The target was large ribosomal subunit protein uL14, and the binder was a nanobody (VHH).

Target sequence: MIQRGTYLNVTDNSGAKKVQCIGIPKKANFGAQKDVATVGDVITVTVKSALPQGTAKKGKVYWAVVVRTKKEVPRPDGSYVKADDNAVVLINKNFEPIGTRILGPVAREIRAKGFNRIVSLAPEVI

Starting binder sequence: EVQLVESGGGLVQPGGSLRLSCAASGFEFGPYYESWVRQAPGKGLEWIGRIWFTGYTYYNPSLKSLVTISRDNSKNTLYLQMNSLRAEDTATYYCAREELGPFGSKEIWGQGTTVTVSS

Here is the predicted structure of the unmutated complex.
Amino acid sequence: MIQRGTYLNVTDNSGAKKVQCIGIPKKANFGAQKDVATVGDVITVTVKSALPQGTAKKGKVYWAVVVRTKKEVPRPDGSYVKADDNAVVLINKNFEPIGTRILGPVAREIRAKGFNRIVSLAPEVI
Amino acid sequence: EVQLVESGGGLVQPGGSLRLSCAASGFEFGPYYESWVRQAPGKGLEWIGRIWFTGYTYYNPSLKSLVTISRDNSKNTLYLQMNSLRAEDTATYYCAREELGPFGSKEIWGQGTTVTVSS
Repeated sequence: MIQRGTYLNVTDNSGAKKVQCIGIPKKANFGAQKDVATVGDVITVTVKSALPQGTAKKGKVYWAVVVRTKKEVPRPDGSYVKADDNAVVLINKNFEPIGTRILGPVAREIRAKGFNRIVSLAPEVI
Repeated sequence: EVQLVESGGGLVQPGGSLRLSCAASGFEFGPYYESWVRQAPGKGLEWIGRIWFTGYTYYNPSLKSLVTISRDNSKNTLYLQMNSLRAEDTATYYCAREELGPFGSKEIWGQGTTVTVSS
């Protein structure tokens, strides 16, 4: 479950390694749980650790899309999928990755939300 | 600061169609979501739908078959297409934008445009 204060891994080559969720946008659909983010949601994060030479800098705030969650995500065939971690990809205001590579798997659900670039750059889609 | 201006409202006969526009101007500082919301006379706000910059849309299930939300990014303009209009669709229609920031979101609302469905 991703809430304000949750730590997440960064799964791109932006230089950021760990981030903390500091903002979750309001959800404007019926049945959505307030103040919780899941795969395909965009959140605001602050960088808690980063490589010195990376594009993303420690202490700075970025937008990020959730690409993996520990919480089970139901699928239409009745199965569930979950990851061993919570992970994000850092994005700019146009919803494009700020890094150039995705370093781990991403949930297929993000394609439906228009994150086709991230899906195409990922080494694996789960 | 972004400003939103709705247009395209007016009088329409039952069964008719209407397209509303919401033009945005000014500077935005982050990713945003845009919504259409309406308020019938004497009623509360009713959410119609939301669109992301990516084109992904969510609709109020009770309205999904009657409306289409779209966006022209080159014109910074949001659209609401409404079909098969009925008297209960008479309302003031607002566009709203939610811009993401470090301490939550900032909501920006237009002034509204009035649609009257009447013979």

Numbering ran sequentially along each chain, without an antibody scheme. The target site combined strand residues, including V42, T44 and V61 to W63, with loop residues P25 to F30, K93, F95, G114 and F115, and helical A112 and K113. It offered nonpolar surface interspersed with lysines.

All structures and outcomes here came from a prediction model, not from measurement, and real binding may differ. Each variant was compared with the reference, the best design up to that point, initially the starting binder.

## Variant 1: P31K

With P31K, binding was predicted to be poorer. In CDR1, the proline had rested against target W63, K93 and F95. The lysine variant could not be placed reliably, so its contacts were unknown, but a flexible, charged side chain plausibly suited this aromatic patch less well. Proline was kept.

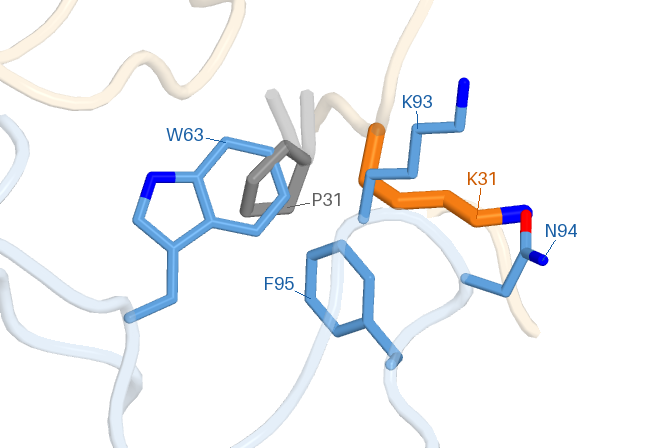
P31K near target W63, K93 and F95, with the old side chain gray, the new one orange and target residues blue. Dashes in these pictures mark polar contacts in a single prediction; the text goes by what most predictions agree on, which may be fewer bonds.

## Variant 2: P102L

P102L, within CDR3, favored predicted binding. Proline had only grazed target I22, T44 and V61, whereas leucine lay against target V61, Y62 and W63. Its longer nonpolar reach probably outweighed the loss of contact between binder L100 and target W63. This variant became the reference.

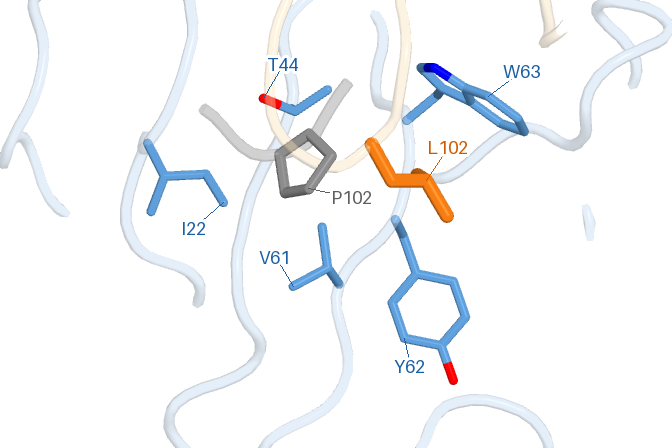
P102L with target I22, T44, V61, Y62 and W63.

## Variant 3: P31K

For P31K on the L102 background, the predicted verdict was a greatly impaired binder. The proline that met target W63, K93 and F95 was again removed, and again no dependable pose emerged. The CDR3 leucine apparently could not compensate, and the substitution was dropped.

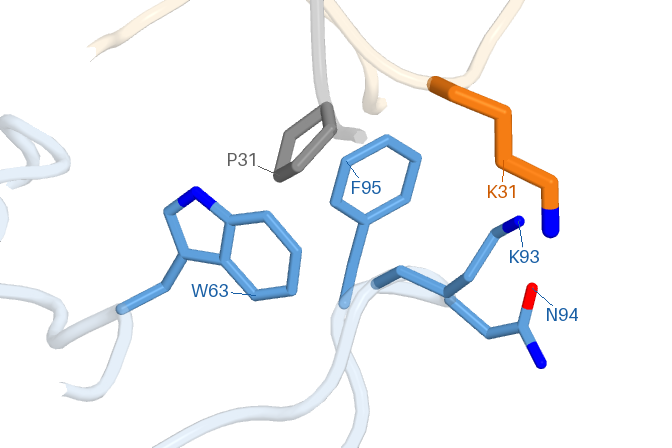
The P31K variant laid onto the earlier design's pose, with target W63, K93 and F95.

## Variant 4: E28T

With E28T in CDR1, binding was expected to be comparable. Glutamate had only brushed target K93, and threonine found no lasting partner, suggesting that the charge contributed little. Binder W52 exchanged contact with target K113 for target V42. The reference was unchanged.

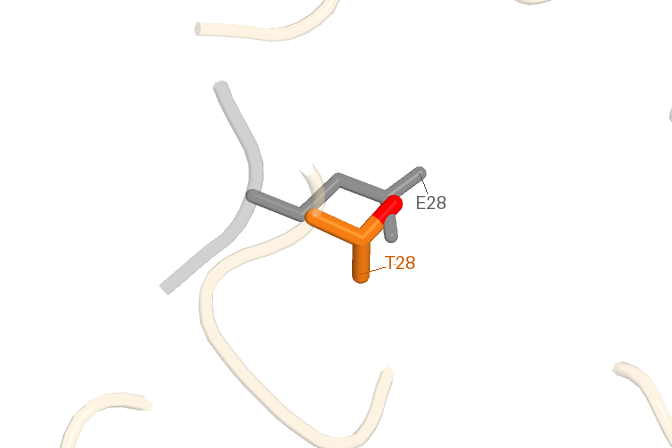
E28T, with no target residue near enough to draw.

## Variant 5: F53D

F53D, within CDR2, disfavored modelled binding. The ring had sat against target V42, F95 and F115, of which aspartate retained only F95. Although binder T54 gained contact with target F95, a short carboxylate was probably a poor cover for this hydrophobic cluster. Phenylalanine stayed.

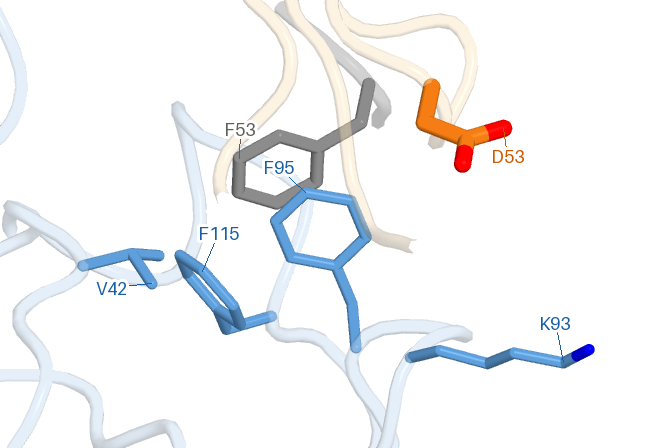
F53D with target V42, K93, F95 and F115.

## Variant 6: F29G

The computed verdict on F29G was an improved binder. This CDR1 phenylalanine had made only marginal contact with target W63, and glycine made no steady contact. Elsewhere, binder P31 reached target V42 and binder L100 regained target W63, while binder R50 lost target A28. Removing the ring may have let the loops settle more favorably. F29G was carried forward with P102L.

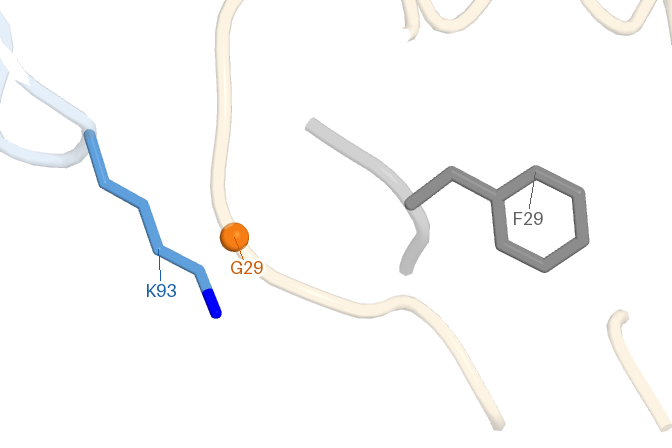
F29G near target K93, with the F29 binder laid onto the variant's pose.

## Variant 7: F53R

With F53R, predicted binding was poorer. Arginine hydrogen-bonded to target N94 and the backbone of target K93, in place of the ring's packing against target V42, F95 and F115. Binder P31 traded target V42 for K93, and binder T54 and L100 lost target F115 and W63, respectively. The polar bonds apparently did not repay the lost nonpolar contact, and the reference stood.

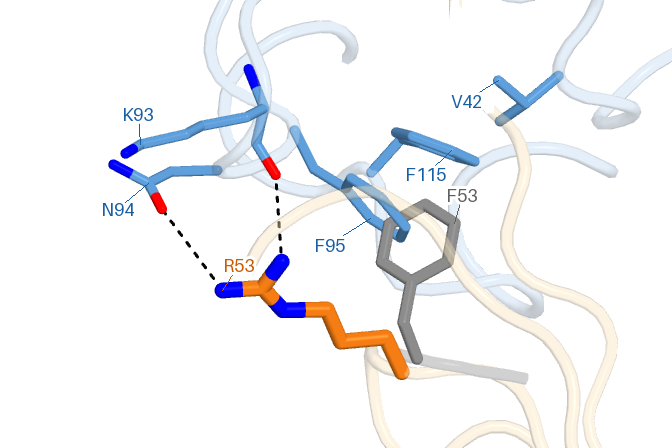
F53R with target V42, K93, N94, F95 and F115.

## Variant 8: Y58D

Y58D, within CDR2, strongly favored predicted binding. Neither the reference's tyrosine nor the aspartate held a steady target contact. Elsewhere, binder G30 formed a backbone-to-backbone hydrogen bond with target K93, binder Y32 met target F95, and binder E98 bonded to the backbone of target A28. Binder W47 and W52 lost target F30 and D41, respectively.

Direct contacts did not explain the gain, though added negative charge may have suited the lysine-rich site. The reference became P102L+F29G+Y58D.

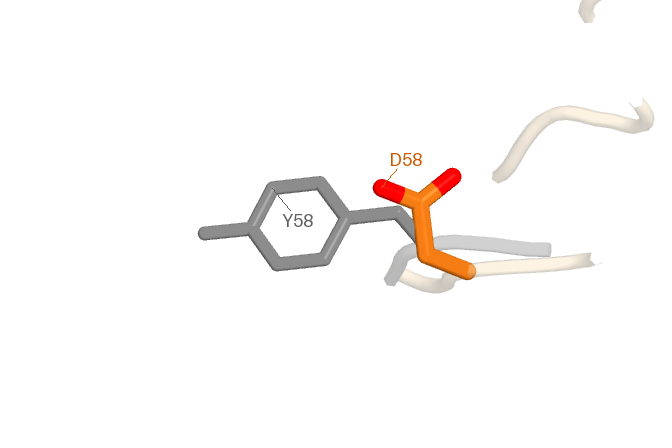
Y58D, with no target residue within drawing range.

## Variant 9: T54W

For T54W in CDR2, the modelled verdict was a severely impaired binder. Threonine had fitted against target G114 and F115. Tryptophan kept the hydrogen bond to the target K113 backbone but lay against target F95 and F115, and the pose shifted. Binder F53 gained target N94, while binder G30, P31 and Y32 lost their respective contacts with target K93, V42 and F95. The bulky ring probably disturbed the seating of CDR1, and it was not kept.

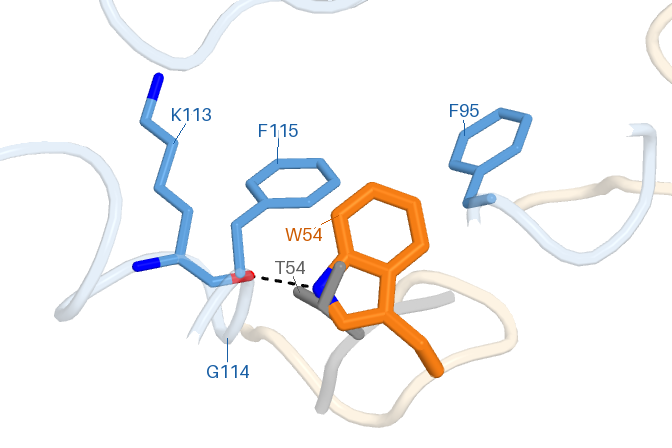
T54W with target F95, K113, G114 and F115.

## Variant 10: L102Y

With L102Y, binding was expected to be about the same. Tyrosine covered target V61, Y62 and W63 as leucine had, although the bond between binder G30 and target K93 disappeared. Either large side chain seemed adequate for this strand surface. Leucine remained in the reference.

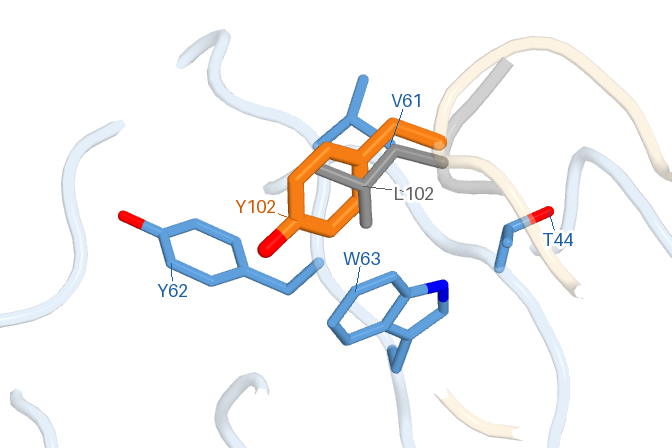
L102Y with target T44, V61, Y62 and W63.

## Variant 11: L100W

L100W, within CDR3, strongly disfavored computed binding. Leucine had nestled among target P25, V42, T44 and W63. Tryptophan preserved the backbone hydrogen bond to target W63, but its packing moved from target V42 and W63 to G23 and I24. Binder E98 lost target P25 and its bond to the target K26 backbone, and binder P31 lost target V42. The indole was likely too large for this space, so leucine stayed.

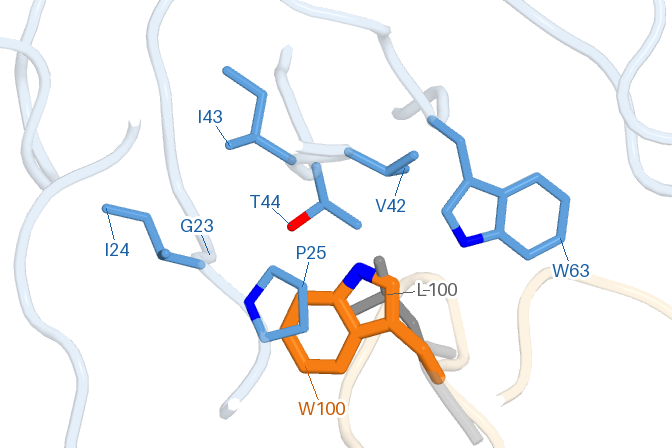
L100W with target G23, I24, P25, V42, T44 and W63.

## Variant 12: F53V

The predicted verdict on F53V was an impaired binder. Valine touched target F95 but no longer reached target V42 or F115. The CDR1 links from G30 to target K93, P31 to target V42 and Y32 to target F95 were lost, while binder P31 gained target K93 and binder T54 gained target F95. Hydrophobicity without the ring's size seemed insufficient, and the variant was set aside.

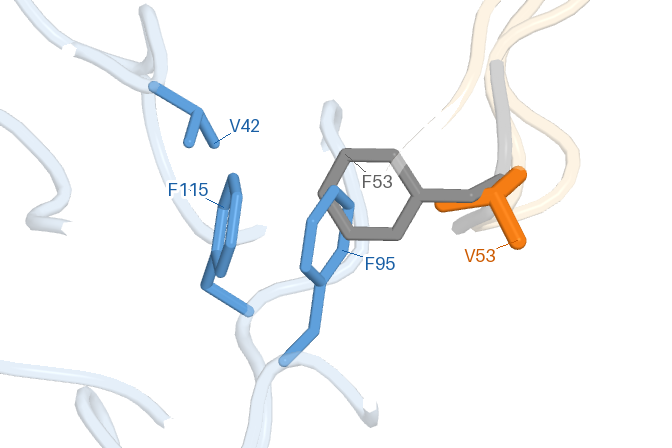
F53V with target V42, F95 and F115.

## Variant 13: W52Q

With W52Q in CDR2, binding was predicted to be weaker. Tryptophan had spanned target K27, G40 and K113, whereas glutamine offered only a hydrogen bond to the target K113 backbone. A broad ring can lie along lysine side chains, and losing that surface probably explained the decline. Tryptophan was retained.

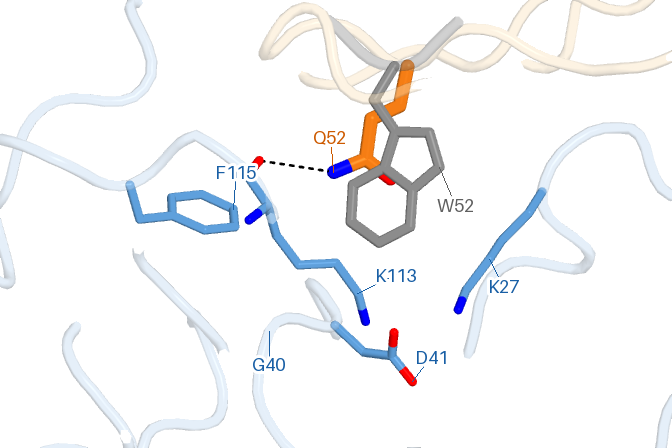
W52Q with target K27, G40 and K113.

## Variant 14: Y56K

Y56K, within CDR2, heavily disfavored modelled binding. Tyrosine had leaned on target K113, and lysine contacted both target A112 and K113. Like charges may have repelled each other, or the missing aromatic face may have mattered more. The reference did not change.

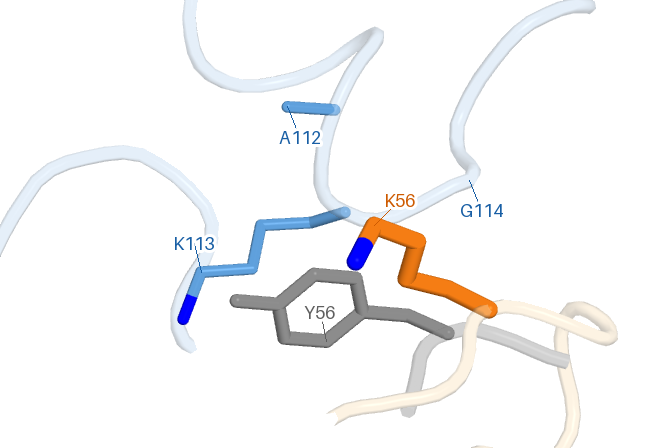
Y56K with target A112, K113 and G114.

## Variant 15: Y56D

For Y56D, the computed verdict was a greatly impaired binder. Aspartate maintained contact with target K113 and even added a salt bridge to it. Binder W47 and N60 gained target F30, and binder T54 gained packing against target K113. However, binder Y32 lost target F95, binder W52 lost target G40, and binder R50 lost its bond to the target K27 backbone. Since both charges fared badly here, loss of the tyrosine ring was the likelier shared cause. Tyrosine stayed.

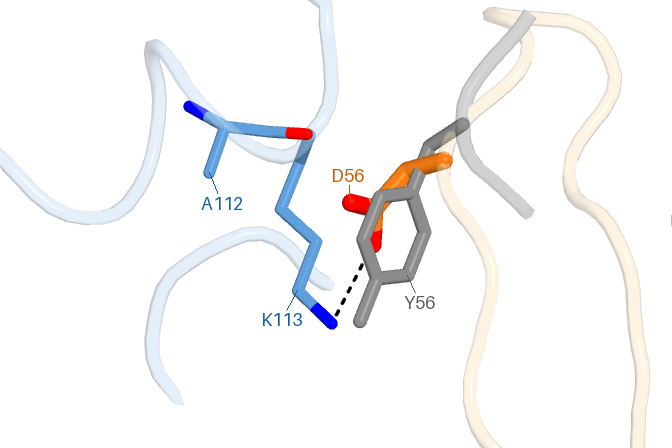
Y56D with target A112 and K113.

## Overall ranking and target preferences

The best design was P102L+F29G+Y58D, predicted to bind far better than the start, with a confidently modelled interface.

Final binder sequence: EVQLVESGGGLVQPGGSLRLSCAASGFEGGPYYESWVRQAPGKGLEWIGRIWFTGYTDYNPSLKSLVTISRDNSKNTLYLQMNSLRAEDTATYYCAREELGLFGSKEIWGQGTTVTVSS

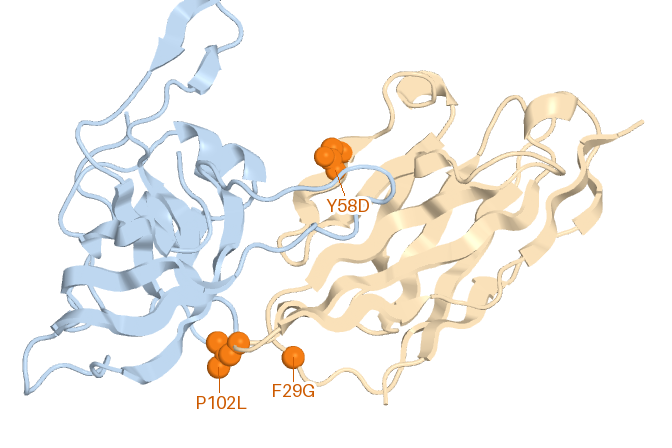
The whole final complex, with the target pale blue, the binder pale orange and side chains differing from the start as orange spheres.

The predictions favored well-fitted nonpolar coverage of target V42, W63, F95 and F115. On the binder, this meant proline at 31, phenylalanine at 53 and leucine at 100, with leucine or tyrosine at 102 along target V61 to W63. Beside target K113, they favored aromatic residues at binder 52 and 56 and a compact threonine at 54. Binder R50 and E98 hydrogen-bonded to the backbone of the target K26 to A28 stretch, though neither was varied. Glycine at binder 29 and aspartate at 58 were preferred, apparently for indirect reasons.

The predictions disfavored lysine at binder 31, tryptophan at 54 or 100, and the smaller or more polar replacements tried for the rings at 52, 53 and 56, even when these brought a new hydrogen bond or salt bridge.